# Designing a minibinder against a Blastocatellia HTH araC/xylS-type domain-containing protein

Target, from a Blastocatellia bacterium: MDRRVFHVKQKLSQYLGRSWSVEEMAEEVGMSASHFQHLFKEEIGITPKAYLQSLRLEKARELLADSNRFLLIKEIALQVGLLNASHFTSAFKAKFGVSPSKFRDQHAKIHQSNPQDGQK

Starting binder: SGDEEALEQARIRFALYMLELAKDFEEGGASEEEIREIIDEAIRDAEFYLRSKGVSPEKIEEFRRQKKEEMDRKPLEEFFEENRRRVDELLNQ

Here is the predicted structure of the unmutated complex.
């Protein structure tokens, strides 16, 4: 993997919640936006913007599964930088097959098992 | 009471979220079915909020039932217009 692509991937992972333009991503590695987009897509298979959205959705899934946090859907969306409400819900459902609230409910039930037949 | 304060906050948060969703509906980026699913999502999130505040299950169910009825009984255009008027009234208090 190209060092410049790896560097940007790490920066995006570290700073998911901030605003990122493709120009800002390219500046992290001293490239024009046009050359950076081409290089990134060639190395990763998707655009930098699509990659960032995928990272944000994965982090949102982690936050929704964390039973030690009482974060609302809107708070999670804000924290990961997915500020458009309908786009967050639709994109999450498209990627993971269930809505964010249903995902949270499913994981809350798993982690809050009572001492019944299903508890392990 | 603490329950009534939490219920009022849930209504305000829901109303503000519906303003954002109305923009997406007006722009035509999502189908009516998708928009209704997102409203259902917002109702479930409000229930989660109310549970985290210790609101009685009876009051939470009443909140859910009321919001589902408001959404189900009218066209989305009317639902969003009524919500916008409600927010405008809150801002003028």
């Amino acid at each position: 993997m190209d060092r410049r692509v790896f560097h940007v991937k790490q920066k995006l992972s570290q700073y998911l919640g901030r605003s990122w333009s493709v120009e800002e991503m390219a500046e992290e590695v001293g490239m024009s936006a046009s050359h950076f987009q081409h290089l990134f897509k060639e190395e990763i298979g998707i655009t930098p913007k699509a990659y960032l959205q995928s990272l944000r959705l994965e982090k949102a899934r982690e936050l929704l599964a964390d039973s030690n946090r009482f974060l609302l859907i809107k708070e999670i969306a804000l924290q990961v930088g997915l500020l458009n409400a309908s786009h967050f819900t639709s994109a999450f459902k498209a990627k993971f097959g269930v809505s964010p609230s249903k995902f949270r409910d499913q994981h809350a039930k798993i982690h809050q098992s009572n001492p019944q037949d299903g508890q392990k | 009471s603490g329950d009534e304060e939490a219920l009022e906050q849930a209504r305000i948060r829901f109303a503000l979220y519906m303003l954002e969703l109305a923009k997406d509906f007006e722009e035509g980026g999502a189908s009516e079915e998708e928009i209704r699913e997102i409203i259902d999502e917002a109702i479930r999130d409000a229930e989660f909020y109310l549970r985290s505040k210790g609101v009685s299950p009876e009051k939470i169910e009443e909140f859910r039932r009321q919001k589902k009825e408001e959404m189900d009984r009218k066209p989305l255009e009317e639902f969003f217009e009524e919500n916008r008027r409600r927010v405008d009234e809150l801002l003028n208090q």

Every structure and binding effect described here is computed, not measured.

## 1. Phe48Leu

The starting binder is our first reference, the design each mutant must beat. It has no reliable placement on the target, so we cannot say what Phe48, in its second helix, touches. Trading that ring for leucine is predicted to be harmful. The mutant is no easier to place, leaving the cause unknown.

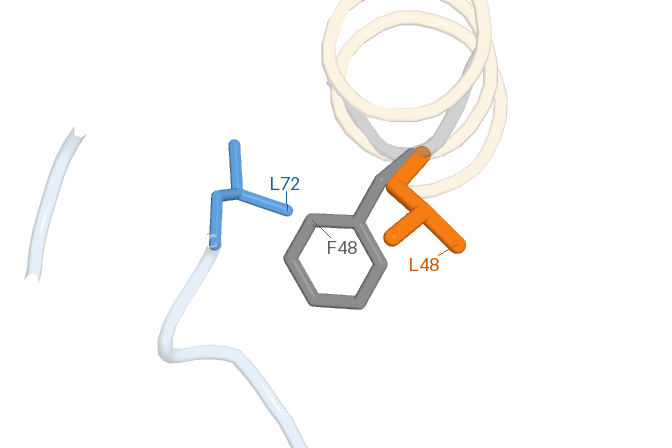
Phe48Leu near target Leu72, with the old binder overlaid on the new pose, the old side chain gray, the new one orange and target residues blue. Throughout, dashed lines are the polar contacts of just the one model drawn; the description keeps to bonds found in a majority of the models.

## 2. Glu41Lys and Arg44Lys

Staying on the binder's second helix, we reverse one charge and keep another, at positions with no known partners. The modelled interaction gets weaker. The placement remains uncertain, so we cannot blame either lysine.

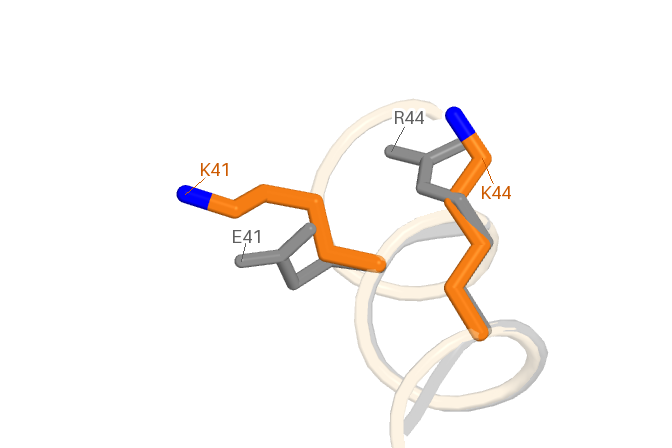
Glu41Lys and Arg44Lys, old binder overlaid on the new pose, with no target residue close enough to draw.

## 3. Asp24Asn and Asp45Glu

Here an aspartate in the binder's first helix loses its charge, and one in the second grows longer. Neither has assignable contacts. The pair is predicted to be harmful, again with no trustworthy structure to explain why.

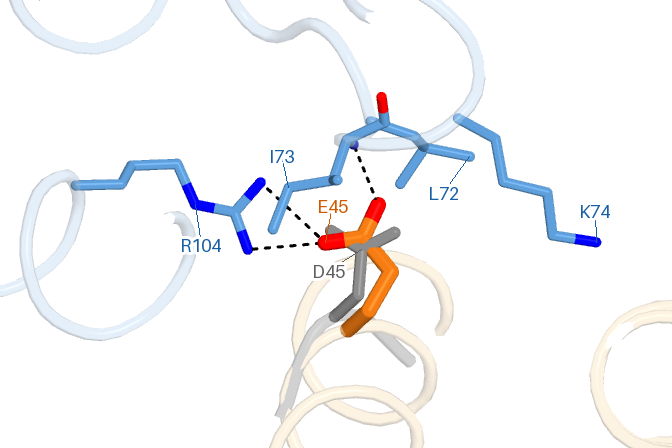
Asp45Glu with target Leu72, Ile73, Lys74 and Arg104.

## 4. Asp24Asn and Glu41Asp

Now Asp24Asn comes with a shortening of binder Glu41, whose partners are equally unknown. The predicted effect is neutral, and the reference stays. Yet a defined pose appears: Asn24 hydrogen-bonds to target Ser86, while Asp41 touches target Thr89 and hydrogen-bonds to Ser99 and Ser101. Plausible contacts alone do not guarantee an improvement.

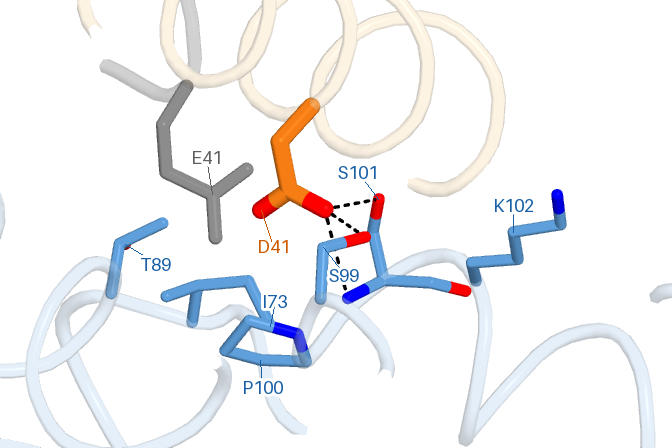
Glu41Asp among target Thr89, Ser99, Pro100 and Ser101.

## 5. Ser52Leu

Further along the second helix, binder Ser52, also without assignable contacts, becomes leucine. The modelled interaction gets stronger, and this mutant becomes the reference. Leu52 rests against Phe70 in a target loop. A greasy side chain can cover that ring as serine cannot, which probably helps settle the binder.

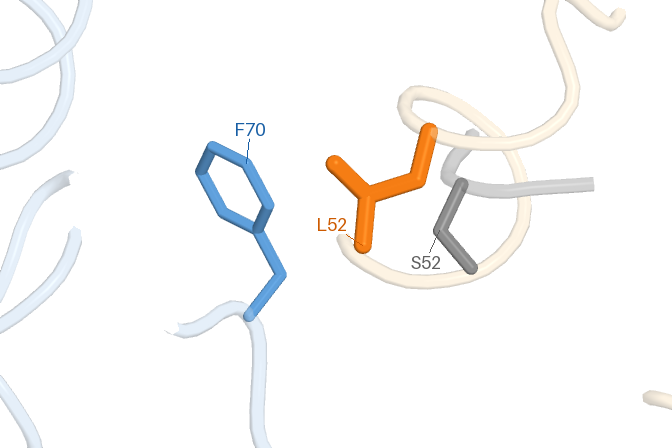
Ser52Leu beside target Phe70.

## 6. Glu37Gln and Glu41Phe

In this reference, binder Glu37 forms a salt bridge with target Lys93, and Glu41 hydrogen-bonds to target Ser99 and Ser101. Replacing both is predicted to be very harmful, and the pose becomes unreliable. Glutamine lacks the charge and phenylalanine's ring cannot supply those hydrogen bonds, so either loss could be responsible.

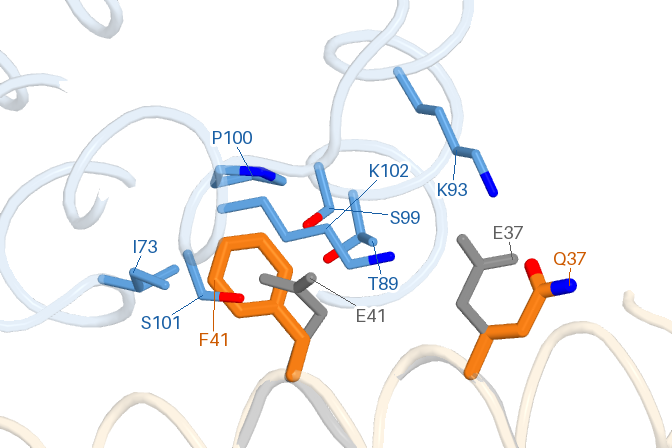
Glu37Gln and Glu41Phe overlaid on the earlier pose, near target Lys93, Ser99 and Ser101.

## 7. Arg44Leu

Binder Arg44 leans on target Ser101, close to the like charge of target Lys102. With leucine here, the modelled interaction weakens. Leu44 keeps the Ser101 contact and removes the apparent repulsion, so the contacts do not explain the setback.

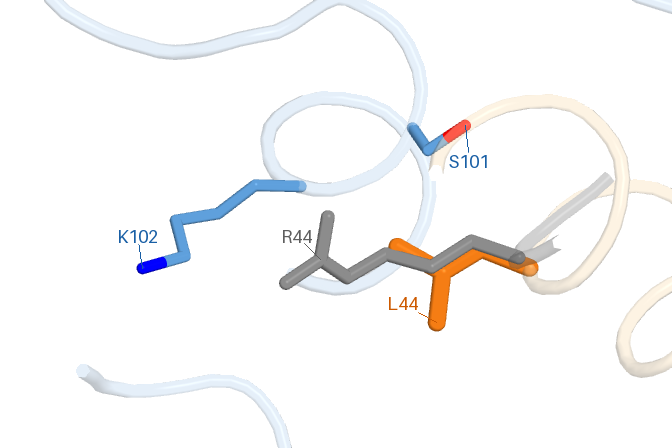
Arg44Leu beside target Ser101 and Lys102.

## 8. Glu41Asp and Arg44Leu

We take the same replacement of Arg44 and also shorten Glu41, the partner of target Ser99 and Ser101. The modelled interaction gets much stronger, and both replacements enter the reference.

Asp41 keeps the serine hydrogen bonds, adds one from its own backbone to Ser101 and touches target Thr89. Leu44 now reaches Lys102 as well as Ser101, although binder Tyr17 loses touch with target Lys74. Perhaps the shorter acid seats the helix more snugly where the target's Ser99 loop turns into a helix. Since leucine alone hurts, and Asp41 brings no net gain in mutant 4, the benefit seems to depend on context.

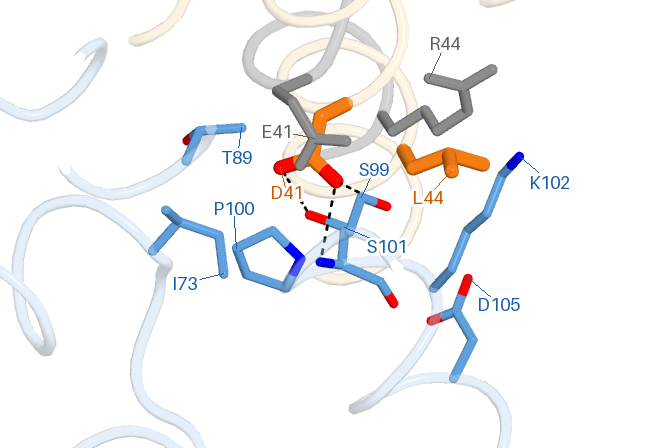
Glu41Asp and Arg44Leu with target Thr89, Ser99, Ser101 and Lys102.

## 9. Asp41Leu and Pro57Thr

Binder Asp41 holds that serine network, whereas Pro57, in the third helix, makes no lasting target contact. These replacements are predicted to be very harmful, leaving no dependable pose. Leucine is about aspartate's size but has no oxygens to offer the serines. That is the likelier cause, though losing the proline may contribute.

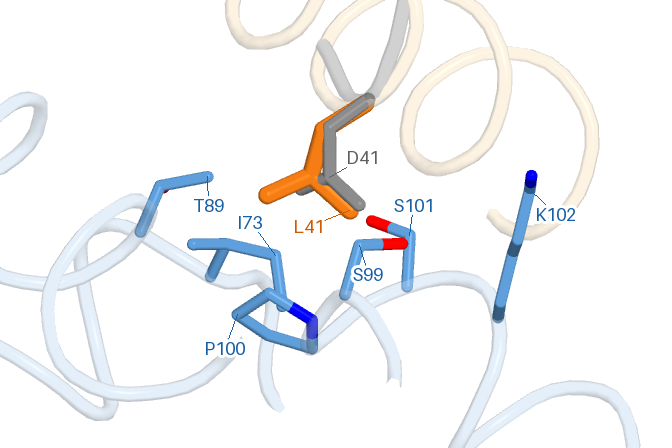
Asp41Leu overlaid on the earlier pose, near target Thr89, Ser99 and Ser101.

## 10. Arg13Lys and Asp24Glu

On the binder's first helix, Arg13 touches target Leu72 and pairs with Glu75, while Asp24 hydrogen-bonds to target Ser86. Both replacements preserve charge. The modelled interaction comes out weaker. Glu24 keeps its bond, but Lys13 finds no stable partner, and binder Leu44 loses target Lys102. Lysine may lack arginine's reach and broad, flat tip.

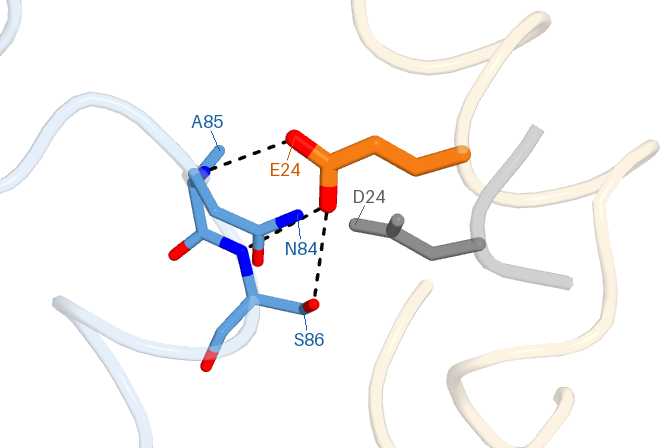
Asp24Glu near target Asn84, Ala85 and Ser86.

## 11. Asp45Arg and Leu52His

Binder Asp45 touches target Leu72 and Ile73, hydrogen-bonds to the Ile73 backbone and forms a salt bridge with Arg104. Leu52 covers target Phe70. This mutant's modelled interaction is far weaker.

His52 still meets Phe70, but Arg45 puts positive charge beside Arg104 and bonds to the target's Arg69 backbone instead. The binder shifts, losing its links to target Ala85, Ser86 and Lys93 while Tyr17 moves onto target Leu72 and Lys74. Charge reversal is a plausible cause, although the more polar histidine may share the blame.

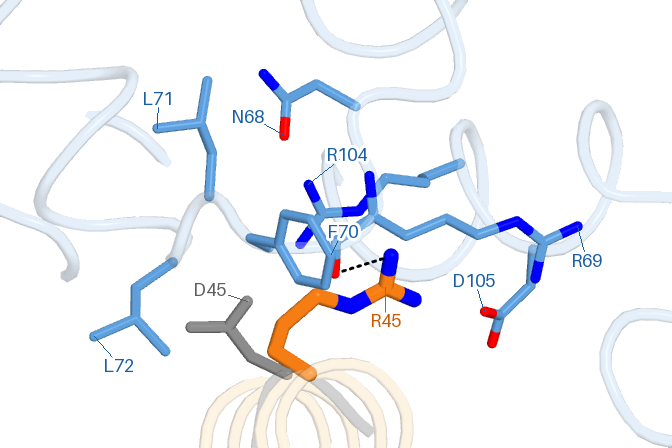
Asp45Arg near target Arg69, Leu71, Leu72 and Arg104, with the old binder overlaid on the new pose.

## 12. Asp45Glu and Lys53Thr

This time Asp45, the partner of target Ile73 and Arg104, keeps its charge, and binder Lys53, with no persistent target contact, becomes threonine. The combination is predicted to be harmful. Glu45 retains both bonds and adds contact with target Phe70, while binder Tyr49 moves from target Leu72 to Phe70. The longer acid may fit less well, or branched threonine may unsettle the helix.

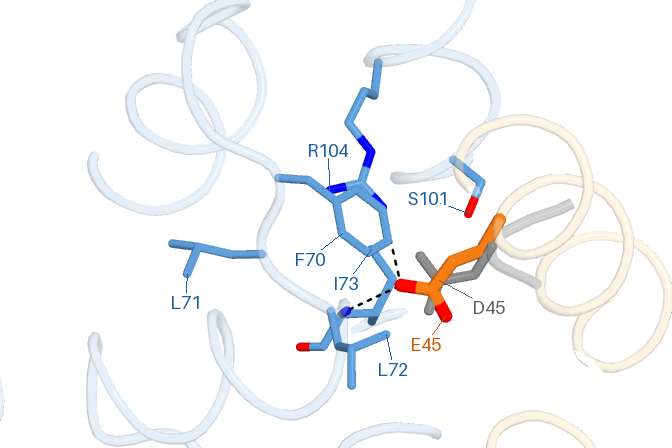
Asp45Glu with target Phe70, Leu72, Ile73 and Arg104.

## 13. Asp45Glu and Gly54Ala

We lengthen the same acid beside target Ile73 and Arg104, now also replacing Gly54, a binder loop residue that does not engage the target. The modelled interaction weakens sharply. Glu45 keeps all of aspartate's partners, so contacts offer no explanation. The turn may need glycine's flexibility. Then again, all three mutants containing Glu45 fare worse, though none tests it alone.

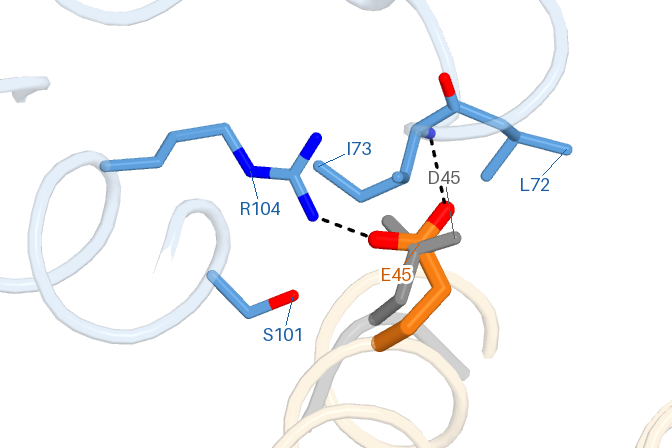
Asp45Glu with target Leu72, Ile73, Ser101 and Arg104.

## 14. Phe48Gln

Binder Phe48 lies against target Phe70 and Arg104. Glutamine here is predicted to be harmless, with no clear gain, so the reference keeps phenylalanine. Gln48 retains both neighbors and hydrogen-bonds to target Arg104, Asp105 and the Ser101 backbone. These bonds, plus a few contacts gained elsewhere, may offset the lost ring.

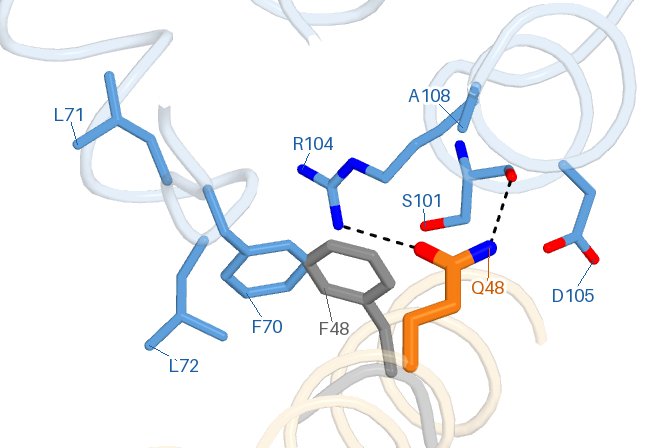
Phe48Gln among target Phe70, Ser101, Arg104 and Asp105.

## 15. Glu20Met and Glu37Asn

Binder Glu20, on the first helix, and Glu37, on the second, form salt bridges with target Lys74 and Lys93, respectively. Neutralizing both makes the modelled interaction much weaker, and the binder can no longer be placed reliably. The bridges probably help orient the helices, but we cannot separate their contributions.

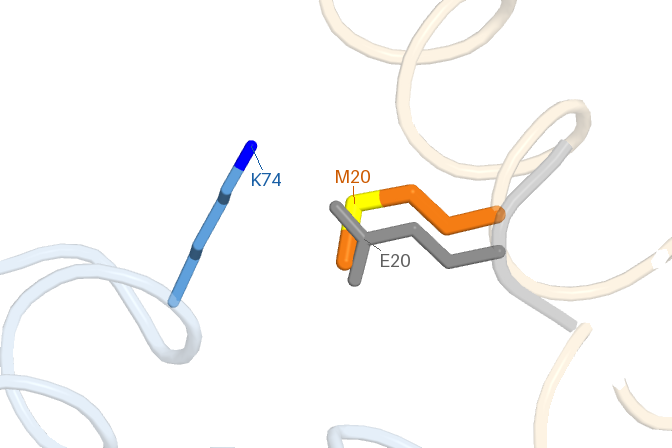
Glu20Met near target Lys74.

## 16. Leu52Tyr

Next, the binder leucine covering target Phe70 becomes an aromatic residue. This is predicted to be very harmful. Tyr52 still touches Phe70, and binder Phe48 and Tyr49 even gain contacts, so lost packing is not the evident cause. The spot may suit a compact, wholly nonpolar side chain, which would also fit the serine and histidine results.

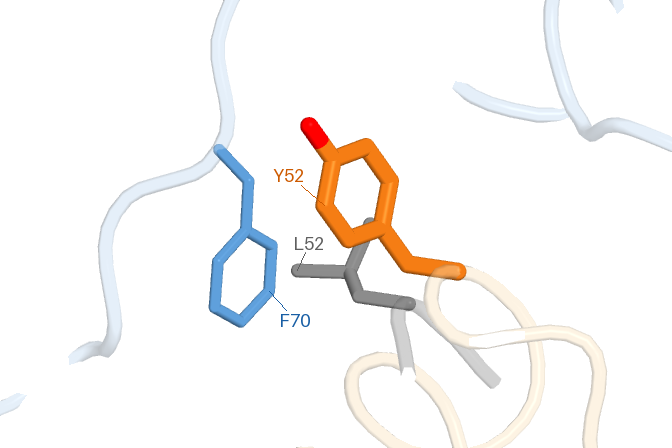
Leu52Tyr beside target Phe70.

## 17. Ala30Phe and Tyr49Phe

Ala30, in a binder loop, has no regular target partner, while Tyr49 on the second helix touches target Leu72. Making both phenylalanine is predicted to be helpful, and we carry both forward. Phe30 reaches target Ser86, His87 and Ser90, and Phe49 stays on Leu72. The ring at 30 may cover unused surface, and dropping a hydroxyl may suit the nonpolar leucine, but neither is tested separately.

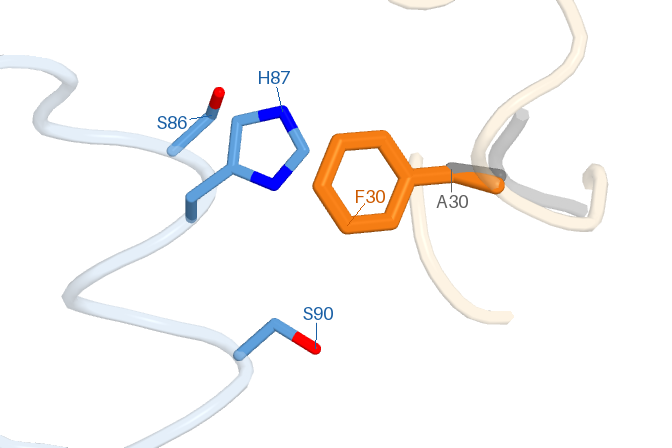
Ala30Phe with target Ser86, His87 and Ser90.

## 18. Leu44Glu and Asp45Ser

Binder Leu44 rests on target Ser101 and Lys102, and Asp45 bonds to target Ile73 and Arg104. These replacements effectively move the negative charge along by one residue. The modelled interaction becomes far weaker, with no reliable pose. Although glutamate might pair with Lys102, that apparently cannot make up for giving up the leucine and the aspartate's salt bridge.

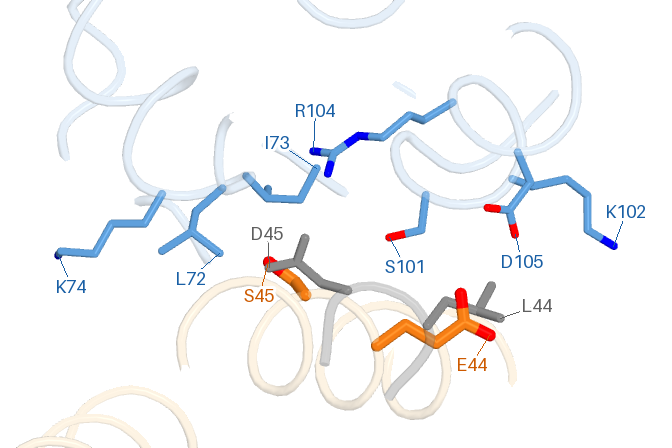
Leu44Glu and Asp45Ser near target Ile73, Ser101, Lys102 and Arg104.

## What this target wants

The best design is mutant 17, carrying Ala30Phe, Glu41Asp, Arg44Leu, Tyr49Phe and Ser52Leu. Its interface is confidently modelled, and its predicted interaction is far stronger than the starting binder's.

Final binder: SGDEEALEQARIRFALYMLELAKDFEEGGFSEEEIREIIDDAILDAEFFLRLKGVSPEKIEEFRRQKKEEMDRKPLEEFFEENRRRVDELLNQ

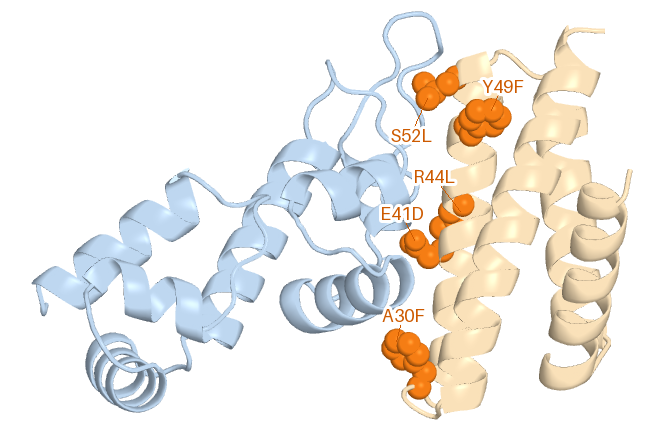
The final complex, with the target pale blue, the binder pale orange and side chains that differ from the start as orange spheres.

The predictions favor a second binder helix with two short acids at its center: Asp41 for target Ser99 and Ser101, and Asp45 for the target's Ile73 backbone and Arg104. Leucine at 44 is favored in company with Asp41. Around this core, binder Glu20, Glu37 and Arg51 complement target Lys74, Lys93 and Asp105, while Tyr17 and Asp24 hydrogen-bond to target Ser86.

They also favor nonpolar cover for the target's Phe70 and Leu72 loop, supplied by binder Leu52, Phe49 and Phe48, with glutamine tolerated at 48. A phenylalanine in the binder loop at 30 extends the interface toward target His87.

The predictions argue against tyrosine at binder position 52. With less certainty, because these replacements come in pairs, they discourage hydrophobic residues at 41, anything tried in place of aspartate at 45, neutralizing Glu20 and Glu37, and replacing Arg13 or Gly54.